Substitutions in a nanobody against a Nocardia recombinase domain

The target was a resolvase/invertase-type recombinase catalytic domain-containing protein from Nocardia, possibly a single domain of it.

Target sequence: MAALRPLMFGYLCDHLVDDPGHWEALIAETAAAEGFDLGEIFHERRLDNGLVPPQFLALIDALRRADAHVVAIPAGHLSGHAVPEMCLVDRLMDGAGTRIHEVRERSLAG

Starting nanobody, numbered sequentially along the chain: QVQLVESGGGLVQPGRSLRLSCAASGYDISGHFMAWYRQAPGKQRELVASITSYGYTIYADSVKGRFTISRDNGKNTVYLQMNSLKPEDTAVYYCNVGSPNYWGQGTQVTVSS

All structures and effects on binding were predicted by computer, and none was measured.

Round 1 introduced F33->T/T52->S, in CDR1 and CDR2, into the starting design, which served as the first template. Computed binding went down sharply. Binder F33 had lain against target L38, G39 and E40, where a loop runs into a strand, and binder T52 had hydrogen-bonded to E24 on a target helix. The variant had no reliable predicted placement, and the two substitutions could not be judged separately.

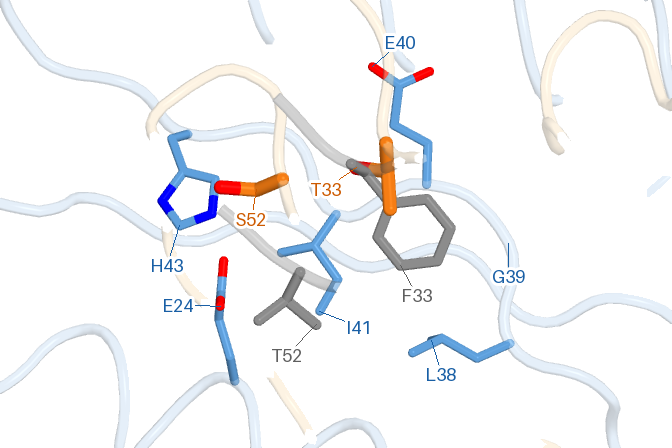
F33->T/T52->S near target E24, L38, G39 and E40, with old side chains in gray, new ones in orange and target residues in blue. The close-ups each come from a single predicted structure, whose polar contacts are dashed; the text follows the consensus of the predictions, so the two can differ.

Round 2 tried F33->W/I58->W, in CDR1 and CDR2, and computed binding went down. The original side chains had both touched target L38, with binder I58 also reaching A28. The variant docked differently, placing W33 among target V52, F56, V83, C87, L88 and R91, and W58 against target P84. Two bulky indole rings may have been too much for the original site.

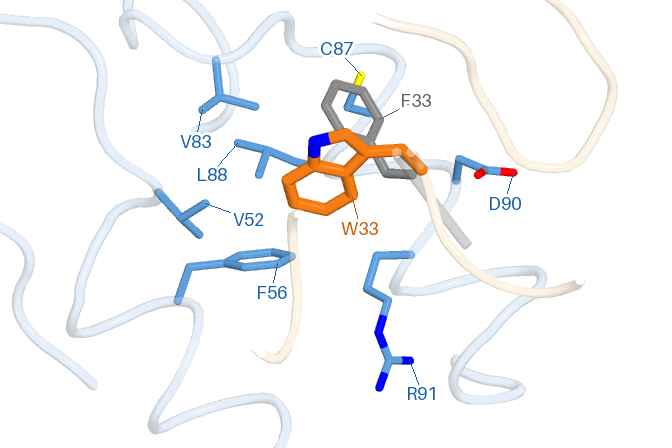
F33->W beside target V52, F56, V83, C87, L88 and R91, with the old binder laid onto the new pose.

The CDR2 pair T52->S/Y56->L, in round 3, sent computed binding far down. In the template, binder Y56 rested on target A25 and A28, along the same helix that T52 engaged at E24. The variant could not be placed with confidence. Serine keeps threonine's hydroxyl but lacks its methyl, and leucine lacks tyrosine's flat ring, so either could have loosened the fit.

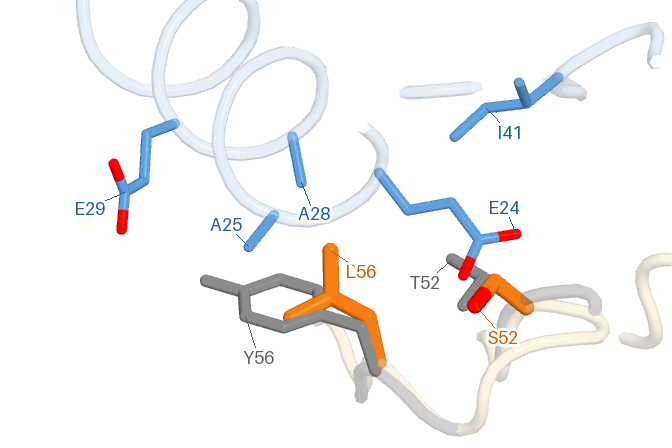
T52->S/Y56->L near target E24, A25 and A28, with the variant laid onto the template's pose.

In round 4, Y54->V in CDR2 was tested alone, and computed binding went down steeply. The tyrosine had hydrogen-bonded to target D14, covered P20, G21, E24 and H43, and bonded to E24 through its backbone. No dependable pose remained with valine, which is short and has no hydroxyl. This suggested that the tyrosine was an anchor.

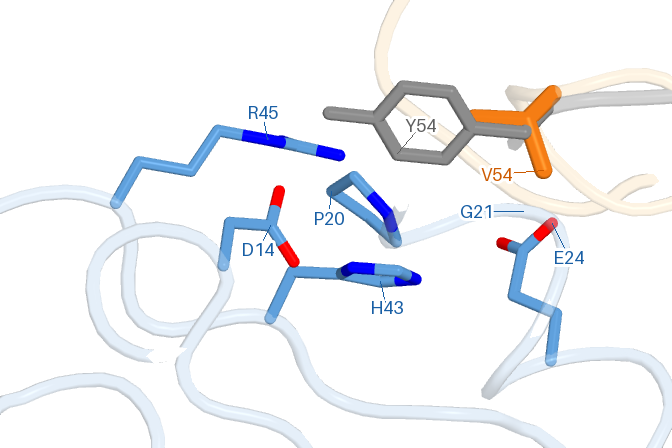
Y54->V near target D14, P20, G21, E24 and H43, with the variant laid onto the template's pose.

Round 5 changed all three CDRs with F33->Y/Y54->G/G98->H, and computed binding went a long way down. Binder G98 had only grazed target G39, E40 and R65, and the variant's position was too uncertain to show what histidine did there. Removing the ring at binder position 54 might have been enough to cause the loss, judging from round 4.

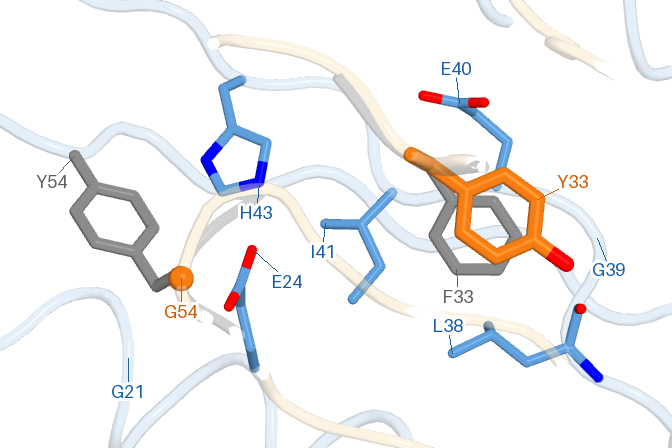
F33->Y and Y54->G near target G21, E24, L38, G39, E40 and H43, with the variant laid onto the template's pose.

With G98->L/S99->R in CDR3, round 6 saw computed binding go down. The leucine settled against target G39 and E40. The arginine kept the serine's contact with target F42, reached A58 and hydrogen-bonded to Q55. These added contacts did not explain the decline.

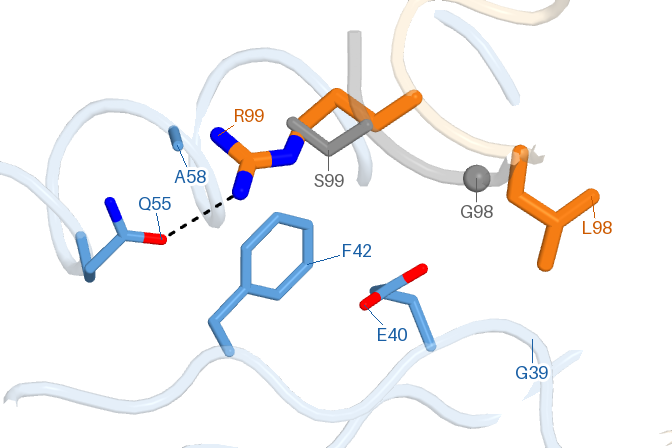
G98->L/S99->R beside target G39, E40, F42, Q55 and A58.

Round 7 combined G31->D/G55->S/G98->R, one in each CDR, and computed binding went up. Binder G31 had offered target R45 only a backbone hydrogen bond, whereas D31 formed a salt bridge with it. Binder R98 extended over target L7, F9 and G39, while S55, like the glycine before it, hardly met E24. Binder H32 and the backbone of F33 gained hydrogen bonds to target E40, and F33 reached I41, although S53 lost its packing against H43. The charge pair and the closer hold on the target's strand were plausible causes, but no substitution was isolated. This variant became the template.

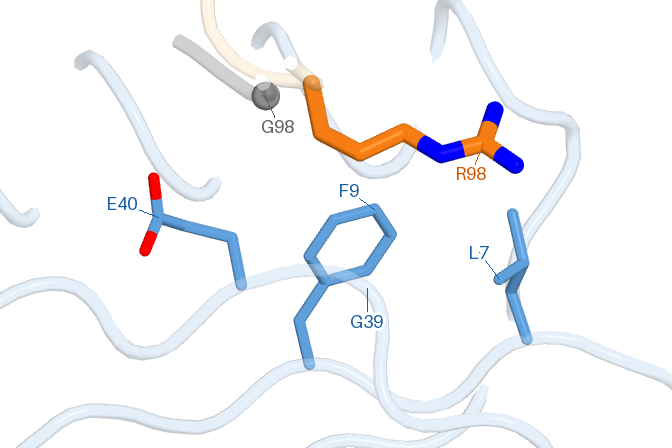
G98->R beside target L7, F9, G39 and E40.

Round 8 shortened a CDR2 side chain with I58->V, and computed binding went down. Isoleucine had been in contact with target A28, which valine scarcely reached. A single methyl group apparently mattered for closing this small hydrophobic contact.

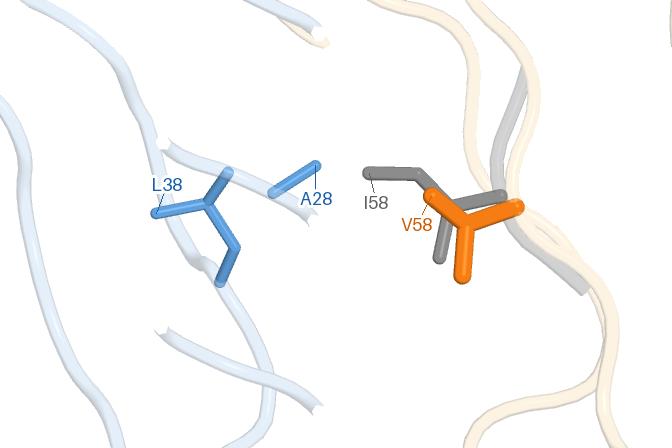
I58->V beside target A28 and L38.

Computed binding went up in round 9, with F33->N in CDR1. The phenyl ring had spread across target L38 to I41. Asparagine kept the packing and backbone bond with E40 and added a hydrogen bond to the backbone of target G39. Binder I58 regained contact with target L38, and R98 bonded to the L38 backbone and met E40, while the contacts of R98 with target L7 and of S99 with target F42 lapsed. An exposed stretch of main chain seemed better served by a compact amide than by a ring. N33 was carried forward in the new template.

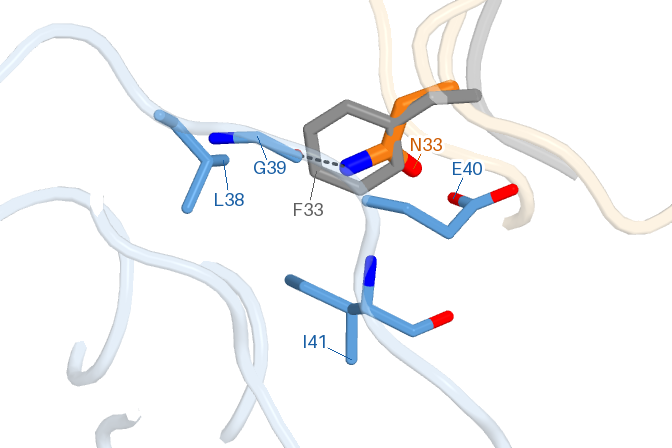
F33->N beside target L38, G39, E40 and I41.

Round 10 made the CDR3 substitution R98->I, which took computed binding down. Of the arginine's contacts with target L38, G39 and E40, isoleucine retained only G39. A short, branched hydrocarbon has neither arginine's reach nor its hydrogen-bond donors, and the positive charge may also have suited a segment flanked by target D37 and E40.

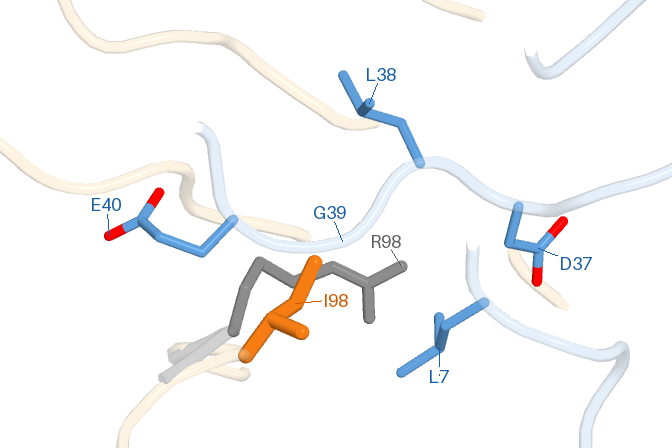
R98->I beside target D37, L38, G39 and E40.

For N33->Y/T52->E/Y54->T, spanning CDR1 and CDR2 in round 11, computed binding went down heavily. The replaced side chains had hydrogen-bonded to target G39, E24 and D14, respectively, and no trustworthy complex emerged without them. Glutamate at binder position 52 would also have faced the like charge of target E24, though its share of the loss was unknown.

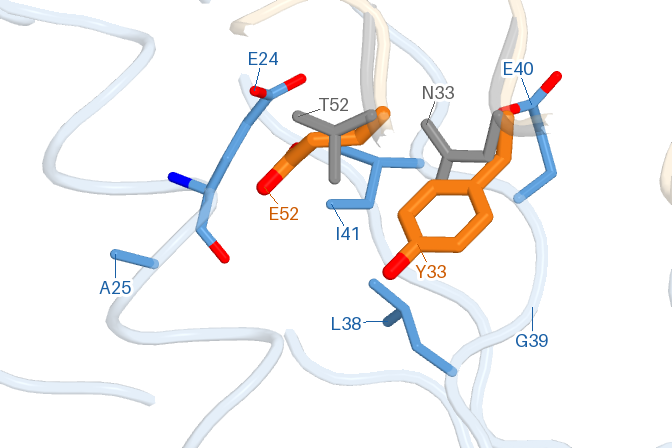
N33->Y and T52->E near target E24, L38, G39 and E40, with the variant laid onto the template's pose.

Round 12 brought T52->Y/Y54->F/R98->Q into CDR2 and CDR3, and computed binding went down by a wide margin. Binder Y52 gave up the threonine's hydrogen bond to target E24 and stretched across to bond with the backbone of L38 and G39, while binder N33 lost its own bond to G39. F54 kept the ring contacts but had no hydroxyl for target D14, and Q98 bonded to the backbone of target E40 instead of L38. Framework residues Y37 and L47 also lost hold of target D37. The new contacts apparently failed to make up for those displaced.

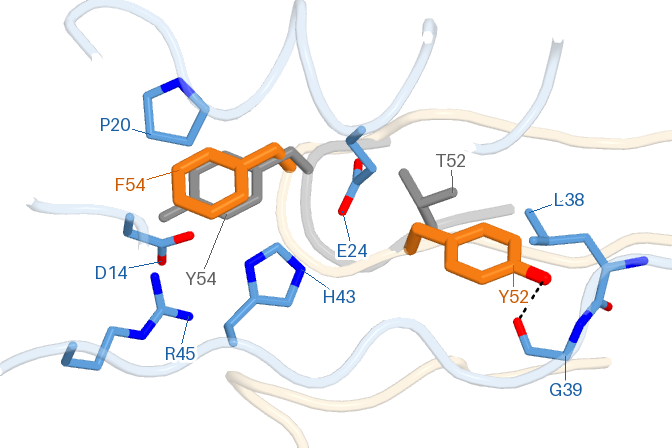
T52->Y and Y54->F beside target D14, P20, E24, L38, G39 and H43.

In round 13, T52->I/S53->F in CDR2 drove computed binding far down. Isoleucine touched target E24 and L38 but could not donate the threonine's hydrogen bond. Binder S53 had bonded to target E24 and H43 in this template, whereas phenylalanine kept a backbone bond to E24 and leaned on H43 and R45. The salt bridge between binder D31 and target R45 disappeared, perhaps crowded out by the ring.

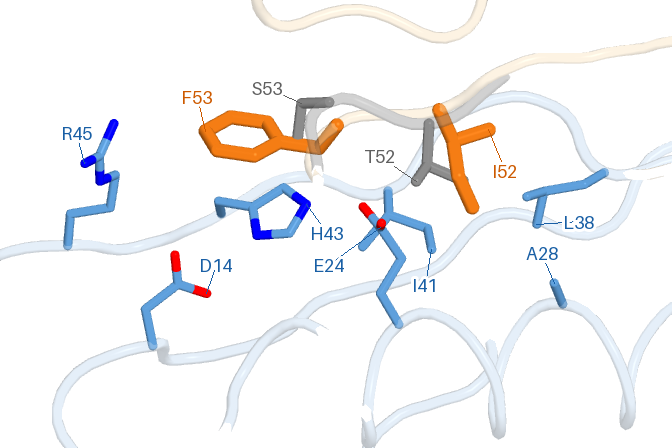
T52->I/S53->F beside target E24, L38, H43 and R45.

Round 14 paired Y54->N in CDR2 with S99->L in CDR3, and computed binding went down greatly. Asparagine hydrogen-bonded to target E24 and still touched G21, but no longer reached D14, P20 or H43. Leucine added target F42 and A62 to the serine's contact with E40. Given round 4, the missing tyrosine was the likelier cause.

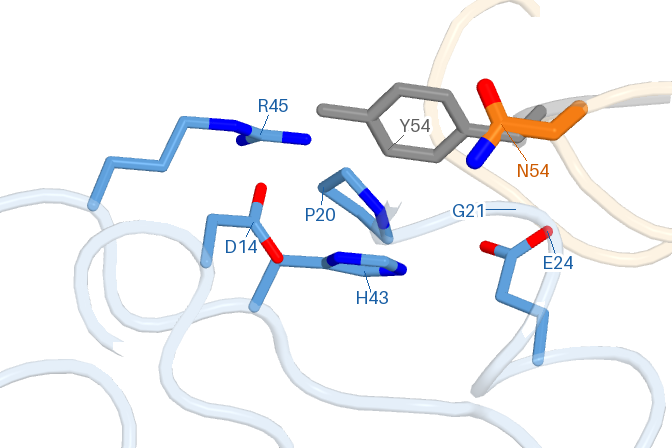
Y54->N beside target D14, P20, G21, E24 and H43.

The CDR3 substitution S99->N, in round 15, left computed binding about level. Asparagine touched target F42 as well as E40, but the extra contact brought no clear benefit, and the template stayed as it was.

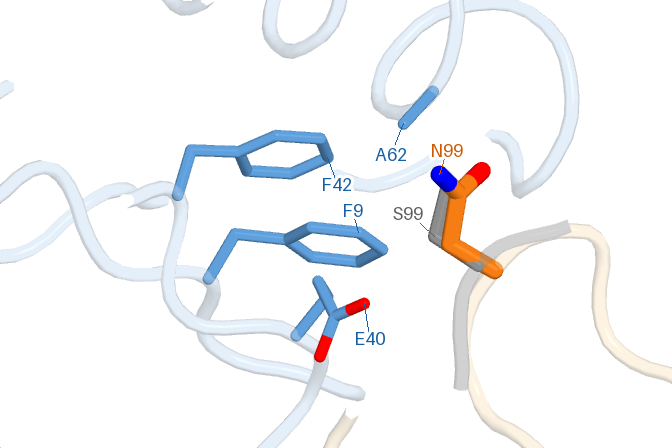
S99->N beside target F9, E40, F42 and A62.

Round 16 tested S99->N/N101->D, both in CDR3, and computed binding went up. Binder N99 again lay against target E40 and F42, while position 101 made no persistent contact as either residue. Binder R98 shifted onto target L7, giving up its bond to L38 and its contact with E40. Comparison with round 15 pointed to D101, alone or together with N99. The contacts did not show why, though an indirect effect on the loop was possible. Both substitutions entered the template.

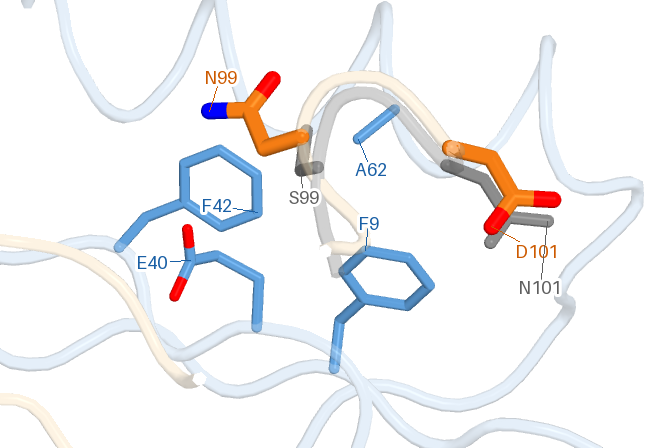
S99->N/N101->D, with target F9, E40, F42 and A62.

Round 17 examined T52->N in CDR2, and computed binding went down sharply. Threonine had both touched and hydrogen-bonded to target E24, and with asparagine the binder found no convincing position. Since asparagine can also donate a hydrogen bond, the site probably required threonine's particular shape as well as its polarity.

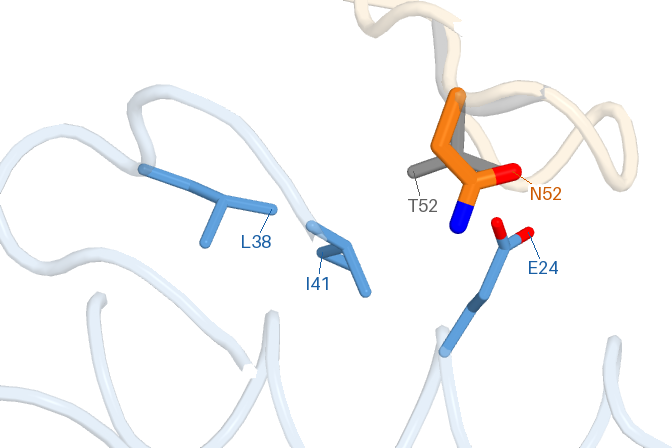
T52->N near target E24, L38 and I41, with the variant laid onto the template's pose.

With S53->Y/Y54->V in CDR2, round 18 saw computed binding go far down. Binder S53 had held target E24 through its backbone, next to the contacts of Y54 with target D14, P20, G21 and H43. As in round 4, the pose was unresolved, so a tyrosine one position earlier did not rescue the valine variant.

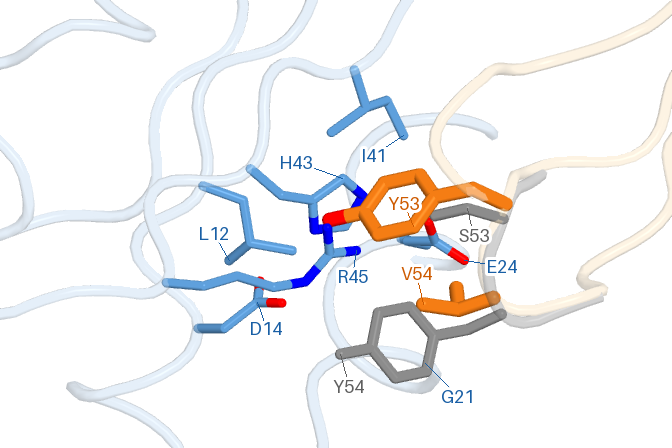
S53->Y/Y54->V near target D14, G21, E24, H43 and R45, with the variant laid onto the template's pose.

The best design was that of round 16, carrying G31->D/F33->N/G55->S/G98->R/S99->N/N101->D. Its computed binding was far above that of the starting nanobody, and its interface was predicted with confidence.

Final sequence: QVQLVESGGGLVQPGRSLRLSCAASGYDISDHNMAWYRQAPGKQRELVASITSYSYTIYADSVKGRFTISRDNGKNTVYLQMNSLKPEDTAVYYCNVRNPDYWGQGTQVTVSS

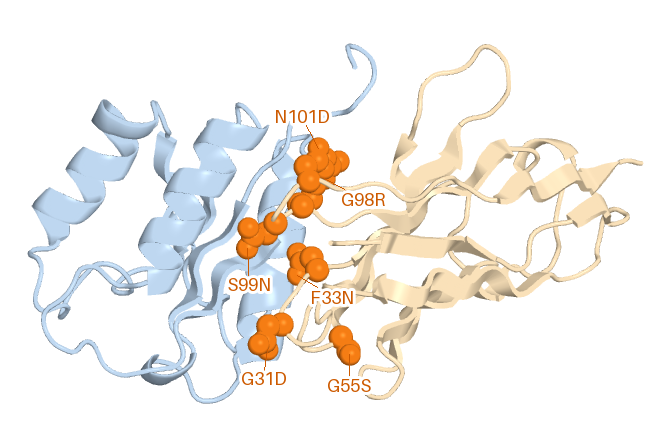
The whole final complex, with the target in pale blue, the binder in pale orange and side chains that differ from the start as orange spheres.

On the target's helical face, the predictions favored keeping the original CDR2 contacts: tyrosine at binder position 54 to cover target P20, G21 and H43 and bond to D14, threonine at 52 to engage E24, and isoleucine at 58 against A28 and L38. Every variant altered at 52 or 54 lost heavily, although only N52 and V54 were tested singly. Binder S53 and Y56 completed this face, but were never changed alone.

Along the target's loop and strand, the predictions favored polar partners: a compact asparagine at binder position 33 for the backbone of target G39 and E40, a long, basic arginine at 98 over L7 and G39, and an aspartate at 31 opposite target R45, the last supported only in combination. Binder H32 also held target E40, and the framework met target A3, L4 and D37. Position 99 accepted serine or asparagine, with aspartate at 101 helping alongside the latter. The predictions argued against trimming the side chains at binder positions 54 and 58, against large rings at 33, 52 and 53, and against trading established hydrogen bonds and charge pairs for extra bulk.